Q: What surface of the target does this binder cover?

A: A patch made mostly of loops, with a short stretch of helix, on 5-carboxymethyl-2-hydroxymuconate Delta-isomerase from Lampropedia. Every structure and binding effect discussed here is computed, not measured.

Q: Here is the target: MPQVTLEYTANLPIQPAKLLTAVNAALFATGQFKLPQDIKSRARALEVFAVGDDLPNQAFVHLQIAVLDGRSIEVRRQIADAGLAALQQAMDWDALPLQVQLGAEVKEMTLATYARVKNTPQAAA

And here is the starting minibinder, with 80 residues: VPPDVTKEEMVRVAEAHRAAWRAGYVTPEAKAAFRRILEVWVELRAAKGDPRARRRYAAELRRLLAEFDRLLERNRHAHQ

This is the structural model for those sequences.
């Protein structure tokens, strides 16, 4: 039941919805998640940001992937690597006149305290 | 004069943006203009293999670059 957050500096010329779709597909392709719809992702544009000593023309994308605990560190690395690869493939970053940093990390949610429910839509008459 | 905008031209535009930032005259309008330039640059590169689309994007990009130069010049004078 991954919860995925994409944060990016607002000076980047990205299409966030396309990038989220690419990330979701890459995460599902790892085989670590049962259903595609279990992956829920959102994007946040950062209008206020600083990189180091606030040099201009710096940018970053940070992908945070929260997964239920119980996976090995090797599996969590595989998931992070898949997320990062999706970011790298989404755009020709080297063509931008910006210094862009891309990062992906996996965080764990405690399974024992994770609560969820999915609605059961009533069939239309 | 080549029809395309080059990576070297984009580097020069980023350098102008940086210089304006250091001097204190990058306004919200200038930030938005620079982002629009980057958006069109991405579209121009994505149009590889479509010469008519590339010509349209290159023309738009040159218009935006000229507008950006004028905007920074106006901002510089207003900052004085």
């Amino acid at each position: 039941m991954p919860q995925v957050t994409l944060e990016y500096t607002a000076n980047l010329p990205i299409q966030p919805a396309k990038l989220l779709t690419a990330v979701n597909a890459a995460l599902f392709a790892t085989g670590q998640f049962k259903l595609p719809q279990d992956i829920k992702s959102r994007a946040r544009a950062l209008e206020v940001f600083a990189v180091g000593d606030d040099l201009p023309n710096q940018a970053f994308v940070h992908l945070q992937i929260a997964v239920l605990d119980g996976r090995s560190i090797e599996v969590r690395r595989q998931i992070a690597d898949a997320g990062l690869a999706a970011l790298q493939q989404a755009m020709d970053w080297d063509a931008l006149p910006l210094q862009v940093q891309l990062g992906a990390e996996v965080k764990e949610m405690t399974l024992a305290t994770y609560a969820r429910v999915k609605n059961t839509p009533q069939a239309a008459a | 004069v080549p029809p395309d905008v080059t990576k070297e031209e984009m580097v020069r535009v980023a350098e102008a943006h940086r210089a304006a930032w250091r001097a204190g005259y990058v306004t919200p309008e200038a930030k938005a203009a620079f982002r629009r330039i980057l958006e069109v640059w991405v579209e121009l590169r994505a149009a590889k293999g479509d010469p008519r689309a590339r010509r349209r994007y290159a023309a738009e990009l040159r218009r935006l670059l000229a507008e950006f130069d004028r905007l920074l010049e106006r901002n510089r004078h207003a900052h004085q």

How do they meet?

A: The binder's first helix lies against the target's Pro56, Asn57 and Pro97. Its second reaches the target's Pro13 and the stretch from Met91 to Leu98. Each round mutates the parent, the best binder so far, and is judged against it.

Q: If we change valine 42 to methionine, in the second helix, does the binder hold on any differently?

A: Yes, it is predicted to hold on better. Valine rests on the target's Pro13 and Met91, whereas the longer, flexible methionine reaches Asp92, Ala95 and Leu96, which probably suits this largely nonpolar spot. The binder's Val11 and Arg18 gain hydrogen bonds, though its Arg45 loses a salt bridge to the target's Asp92. This becomes the parent.

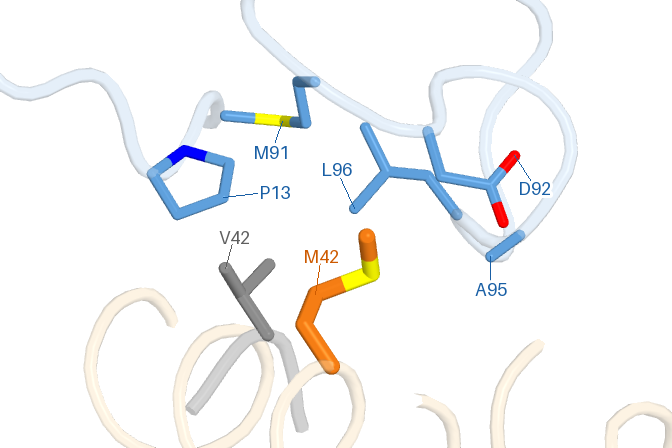
Valine 42 to methionine near the target's Pro13, Ala95 and Leu96, with the old side chain gray, the new one orange and target residues blue. Each close-up shows one of several predicted models, with close polar atoms joined by dashes; the text goes by what most predictions agree on, which may be fewer bonds.

Q: Is binding impaired by methionine 10 to leucine, alanine 14 to histidine and tryptophan 41 to tyrosine?

A: Yes, predicted binding is severely impaired, and no reliable pose emerges. In the parent, Met10 lies on the target's Pro97, Ala14 skims it, and Trp41 hydrogen-bonds to the backbone of the target's Ala95. Any of the mutations could be responsible.

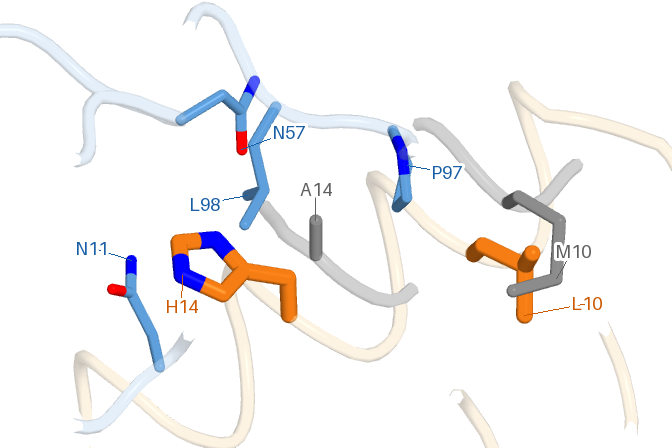
Alanine 14 to histidine and methionine 10 to leucine, near the target's Asn57 and Pro97.

Q: Would alanine 14 to arginine, arginine 18 to methionine and arginine 45 to alanine be preferred over the parent?

A: No, the parent is predicted to bind far better, and the variant cannot be placed with confidence. Methionine cannot reproduce Arg18's salt bridge to the target's Asp54, and alanine has little of the reach that brings Arg45 onto the target's Ala95.

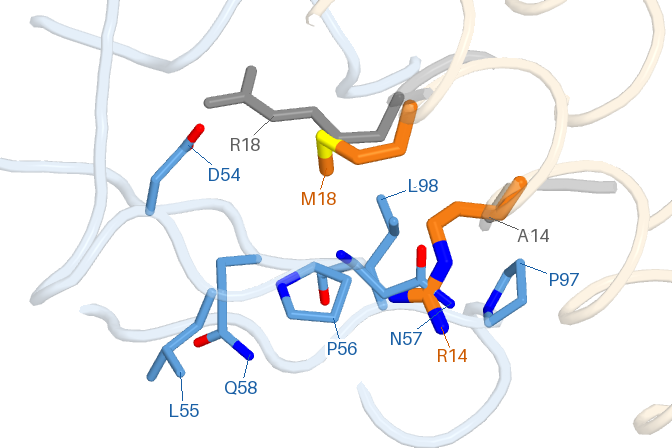
Arginine 18 to methionine and alanine 14 to arginine, overlaid on the parent's pose near the target's Asp54, Asn57 and Pro97.

Q: Do alanine 14 to phenylalanine, methionine 42 to asparagine and arginine 45 to glutamine weaken or strengthen the association?

A: They weaken it greatly in the prediction, leaving no trustworthy pose. Asparagine is short and polar where Met42 covers the target's Ala95 and Leu96, and a ring may crowd position 14, but neither effect is isolated.

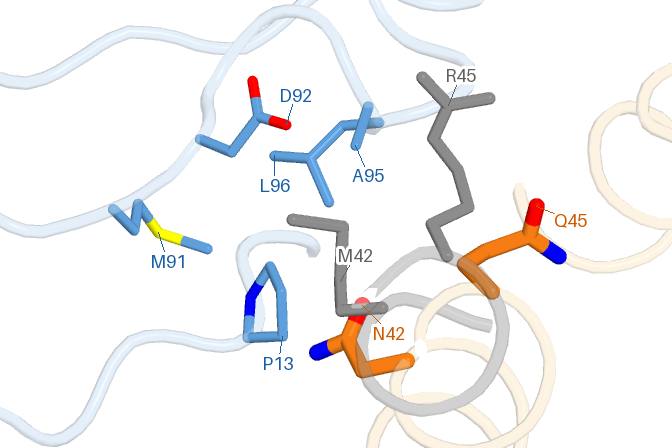
Methionine 42 to asparagine and arginine 45 to glutamine, near the target's Asp92, Ala95 and Leu96.

Q: What happens if we go with arginine 18 to methionine, tryptophan 21 to leucine and lysine 31 to histidine?

A: Predicted binding gets weaker. Met18 and Leu21 sit against the target's Phe49, and His31 hydrogen-bonds to the backbone of the target's Glu47. The salt bridges from Arg18 to Asp54 and Lys31 to Glu47 are gone, and the new contacts apparently do not compensate.

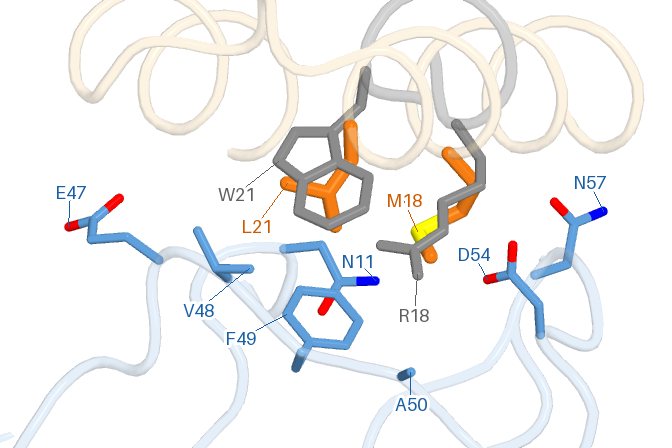
Arginine 18 to methionine and tryptophan 21 to leucine, near the target's Val48, Phe49 and Asp54.

Q: Do arginine 22 to tyrosine, lysine 31 to arginine and arginine 35 to methionine undermine what the parent does well?

A: Yes, predicted binding falls. Arg31 keeps the salt bridge to the target's Glu47, and Met35 settles on the target's Asn11, Leu12 and Pro13. Tyr22 trades a salt bridge with the target's Asp54 for a neutral hydrogen bond and packing, which may be the cost.

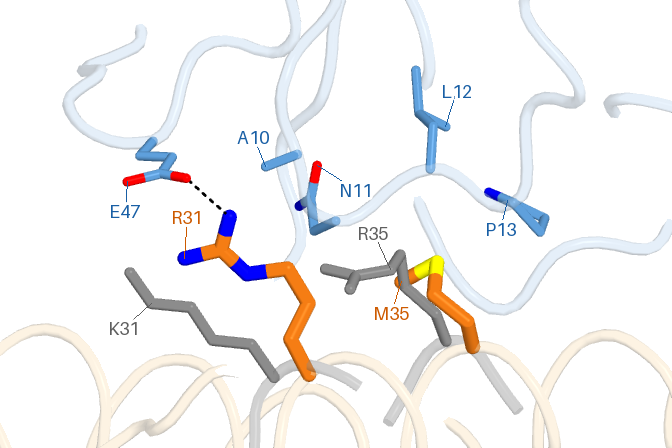
Arginine 35 to methionine and lysine 31 to arginine, near the target's Asn11, Pro13 and Glu47.

Q: With alanine 14 to phenylalanine, glutamate 15 to lysine and arginine 45 to histidine, does the hold change?

A: Yes, the modelled binder loses much of its hold and has no dependable pose. The parent's Glu15 meets the target's Asn57 through a backbone hydrogen bond, which lysine could in principle keep. Bulk at 14 or the loss of Arg45 may matter more.

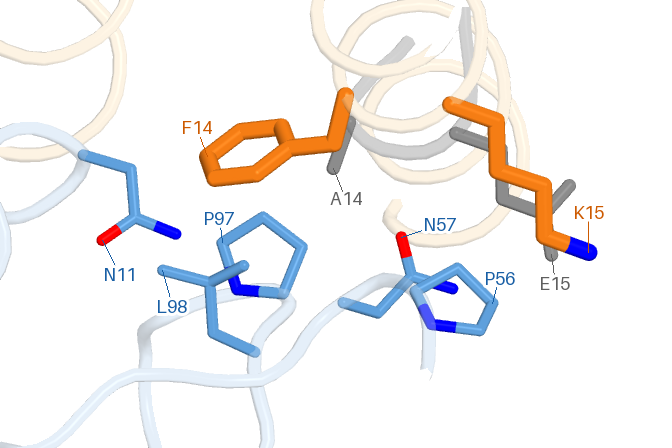
Alanine 14 to phenylalanine and glutamate 15 to lysine, near the target's Pro56, Asn57 and Pro97.

Q: Is binding impaired by methionine 10 to glutamine alone, in the first helix?

A: Yes, severely in the prediction, with no credible pose. Glutamine is similar in length but polar, which suggests that the ring of the target's Pro97 needs a nonpolar partner here.

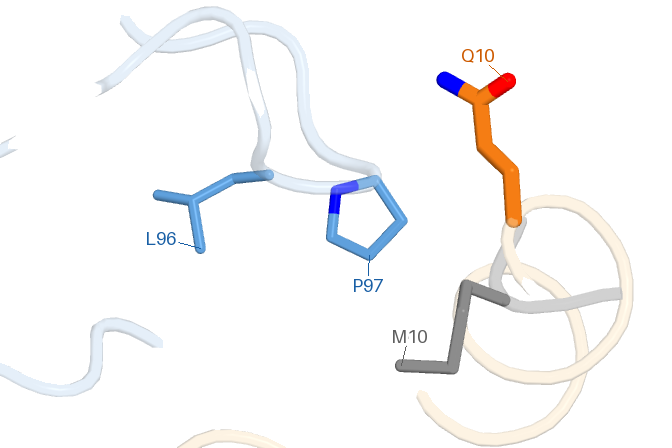
Methionine 10 to glutamine, overlaid on the parent's pose near the target's Leu96 and Pro97.

Q: Would valine 11 to tryptophan, arginine 18 to isoleucine and methionine 42 to aspartate be preferred?

A: No, the parent is expected to bind far better. The variant docks differently, with Ile18 on the target's Pro56 and neither Trp11 nor Asp42 in lasting contact. Val11's fit against the target's Pro97 is lost, and aspartate may be repelled by the target's Asp92.

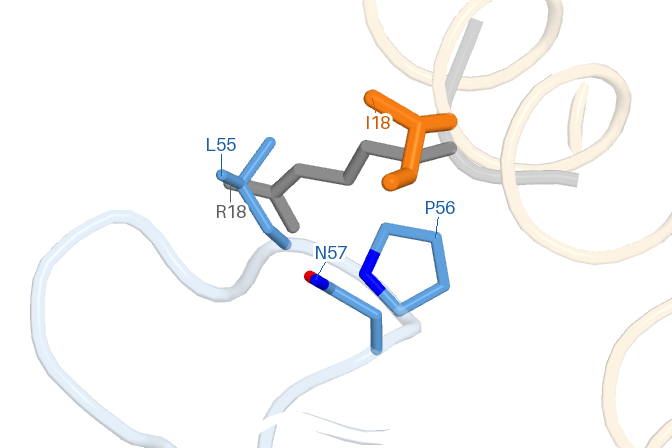
Arginine 18 to isoleucine, with the parent overlaid on the variant's pose, near the target's Leu55, Pro56 and Asn57.

Q: Does arginine 18 to proline, in the first helix, weaken or strengthen the association?

A: It weakens the predicted association. Arginine bonds to the target's Asp54 and the backbone of Phe49, while proline only grazes Asn57. Proline also lacks a backbone NH and may strain the helix.

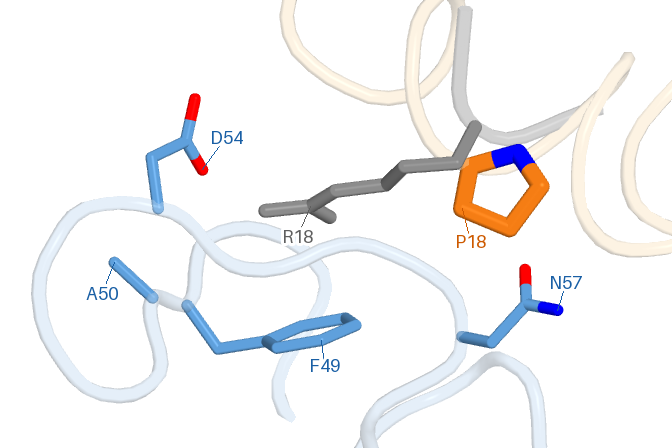
Arginine 18 to proline, near the target's Phe49, Asp54 and Asn57.

Q: What happens with leucine 38 to isoleucine, in the second helix?

A: Computed binding gets much weaker. Both side chains touch the target's Pro13 and Pro97, so the contacts do not explain it. Isoleucine branches nearer the backbone and may suit the helix or the space less well.

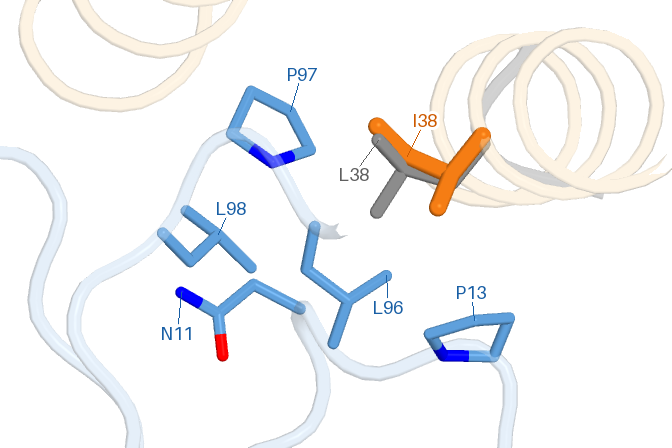
Leucine 38 to isoleucine, near the target's Pro13 and Pro97.

Q: Does phenylalanine 34 to valine, in the same helix, undermine the parent?

A: Yes, heavily, by the prediction. The ring leans on the target's Asn11, which the smaller valine no longer reaches. The binder shifts and its Val11 leaves the target's Asn57 and Pro97, so the ring may help seat both helices.

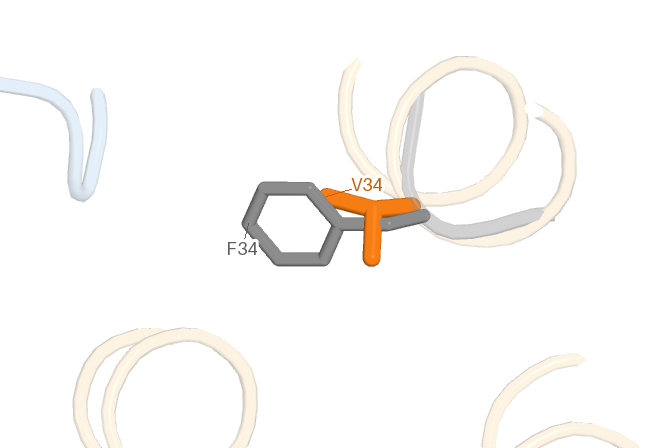
Phenylalanine 34 to valine, with the parent overlaid on the variant's pose and no target residue close enough to draw.

Q: If we swap arginine 35 to tyrosine, glutamate 39 to aspartate and tryptophan 41 to tyrosine, is the hold any different?

A: Yes, the predicted hold is far poorer, and the pose is uncertain. Arg35 and Glu39 only brush the target's Pro13 region, so losing Trp41's hydrogen bond to the target's Ala95 is a plausible cause, though never tested alone.

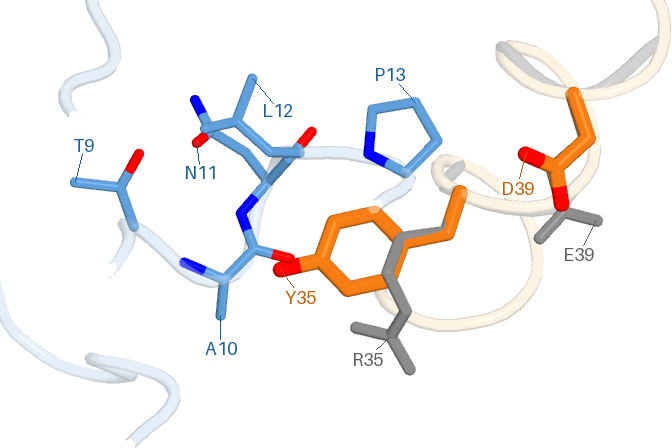
Arginine 35 to tyrosine and glutamate 39 to aspartate, overlaid on the parent's pose near the target's Ala10, Leu12 and Pro13.

Q: Is binding impaired by phenylalanine 34 to tyrosine, methionine 42 to valine and arginine 45 to glutamine?

A: Yes, predicted binding drops sharply, with no convincing pose. Valine undoes the first round's gain, while a hydroxyl is added near the target's Asn11 and the side chain on the target's Ala95 is shortened. Their effects cannot be separated.

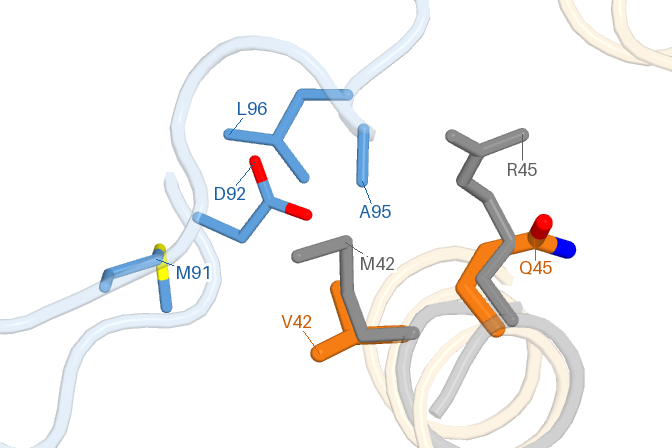
Methionine 42 to valine and arginine 45 to glutamine, near the target's Asp92, Ala95 and Leu96.

Q: Would lysine 7 to arginine, lysine 31 to isoleucine and arginine 45 to alanine be preferred?

A: No, the predictions strongly favor the parent and cannot place this variant reliably. Arginine might preserve Lys7's hydrogen bond to the backbone of the target's Asp94, but isoleucine cannot pair with the target's Glu47, and Ala45 offers little to the target's Ala95.

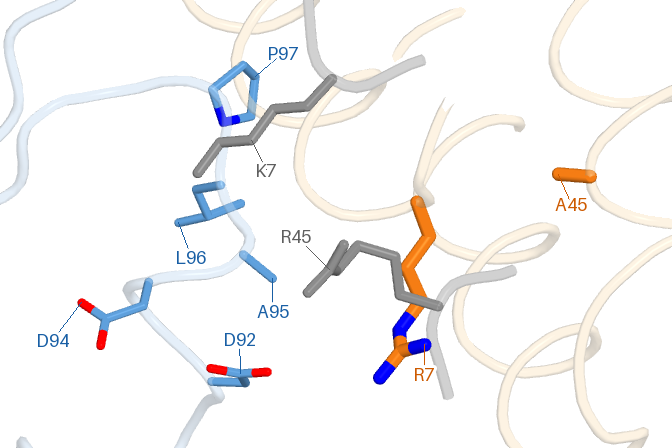
Lysine 7 to arginine and arginine 45 to alanine, overlaid on the parent's pose near the target's Asp94 and Ala95.

Q: Does alanine 30 to asparagine, in the second helix, weaken or strengthen the association?

A: It weakens it, as modelled. Neither residue has a stable contact with the target, so the cause is unclear. Asparagine's lower tendency to form helices may contribute.

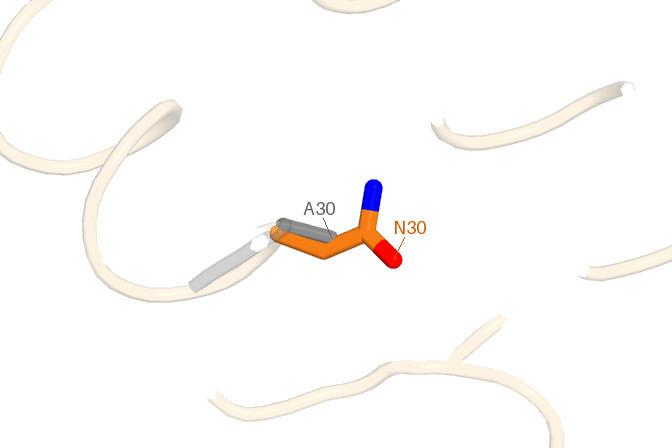
Alanine 30 to asparagine, with no target residue close enough to draw.

Q: What happens with lysine 7 to tryptophan, alanine 14 to threonine and arginine 45 to leucine?

A: Predicted binding gets much weaker. Trp7 spreads over the target's Ala95, Leu96 and Pro97 in place of lysine's hydrogen bond. The binder slides, bringing Thr14 to the target's Asn11 and Leu45 to its Pro13. The binder's Met10 leaves Pro97, so the new packing seems to displace useful contacts.

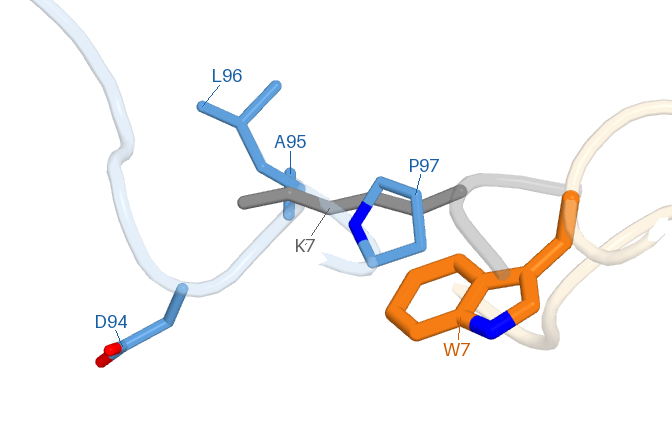
Lysine 7 to tryptophan, with the parent overlaid on the variant's pose, near the target's Asp94, Ala95 and Pro97.

Q: Do lysine 7 to tyrosine, valine 11 to glutamine and arginine 18 to histidine undermine the parent?

A: Yes, they lower predicted binding. Tyr7 bonds to the backbone of the target's Leu96 instead of Asp94, and Gln11 gives up valine's contact with the target's Pro97. His18 rests on the target's Pro56 without engaging Asp54. Any of these could contribute.

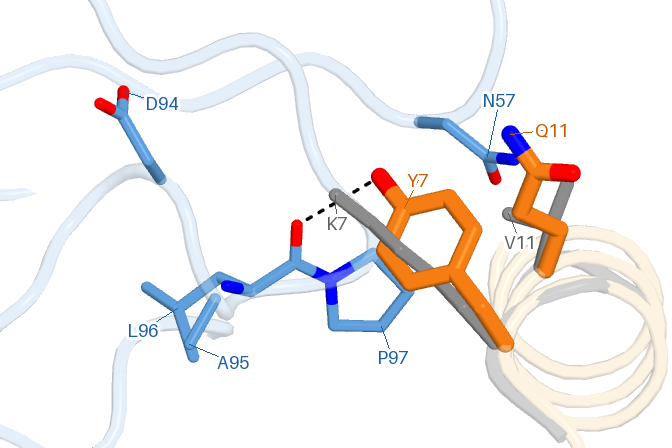
Lysine 7 to tyrosine and valine 11 to glutamine, near the target's Asn57, Asp94, Leu96 and Pro97.

Q: If we change arginine 18 to histidine, tryptophan 21 to arginine and lysine 31 to asparagine, does the binder hold on differently?

A: Yes, it is predicted to hold on better. His18 now hydrogen-bonds to the backbone of the target's Asp54 and nestles against that residue and Pro56. Arg21 gives up tryptophan's contact with the target's Val48 for a salt bridge to Asp54, while Asn31 hardly reaches the target's Glu47. Arg21 may take over Arg18's charge pairing, though no single mutation can be credited. All three are kept.

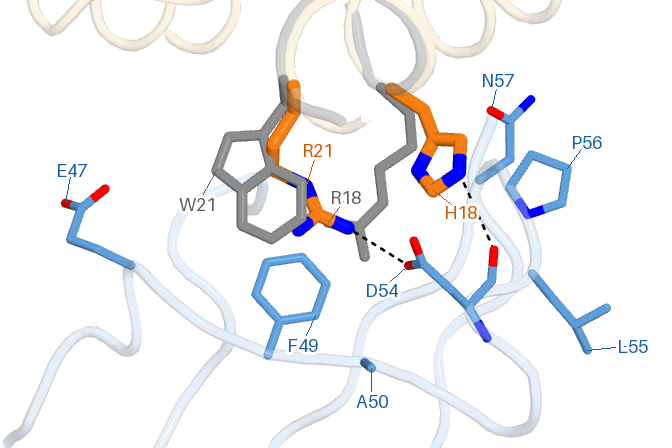
Arginine 18 to histidine and tryptophan 21 to arginine, near the target's Phe49, Asp54 and Pro56.

Q: Which design is best overall?

A: That last one, carrying Met42, His18, Arg21 and Asn31. It is predicted to bind better than the start, with a confidently modelled interface.

Its sequence is: VPPDVTKEEMVRVAEAHHAARRAGYVTPEANAAFRRILEVWMELRAAKGDPRARRRYAAELRRLLAEFDRLLERNRHAHQ

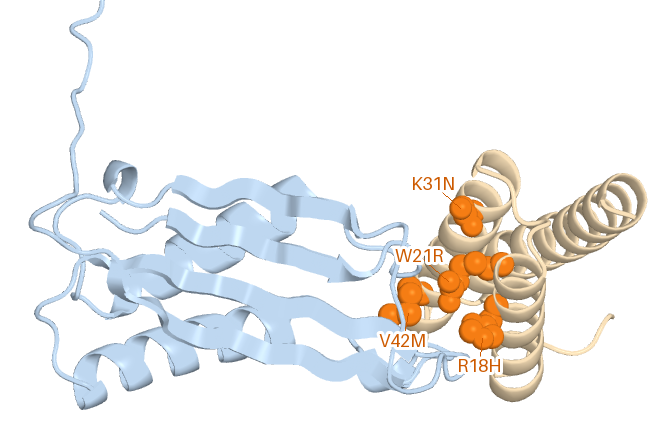
The whole final complex, with the target pale blue, the binder pale orange and side chains that differ from the start as orange spheres.

Q: What does this target want from a binder?

A: The predictions favor nonpolar cover for the target's Pro97 and Pro13, supplied by the binder's Met10, Val11, Ala14 and Leu38. They also favor a long nonpolar side chain at 42, over the target's Met91, Ala95 and Leu96, and a ring at 34 against its Asn11. The target's Asp54 appears to want positive charge, here from Arg21 and Arg22, with His18 alongside. The binder's Lys7, Arg35 and Trp41 donate hydrogen bonds to the target's backbone, and its backbone at 11 and 15 meets the target's Asn57.

The predictions disfavor glutamine at 10, proline at 18, asparagine at 30, valine at 34 and isoleucine at 38. Enlarging Ala14, replacing Trp41 or Arg45, and putting short polar residues at 42 also look best avoided, though that evidence comes only from combined mutations.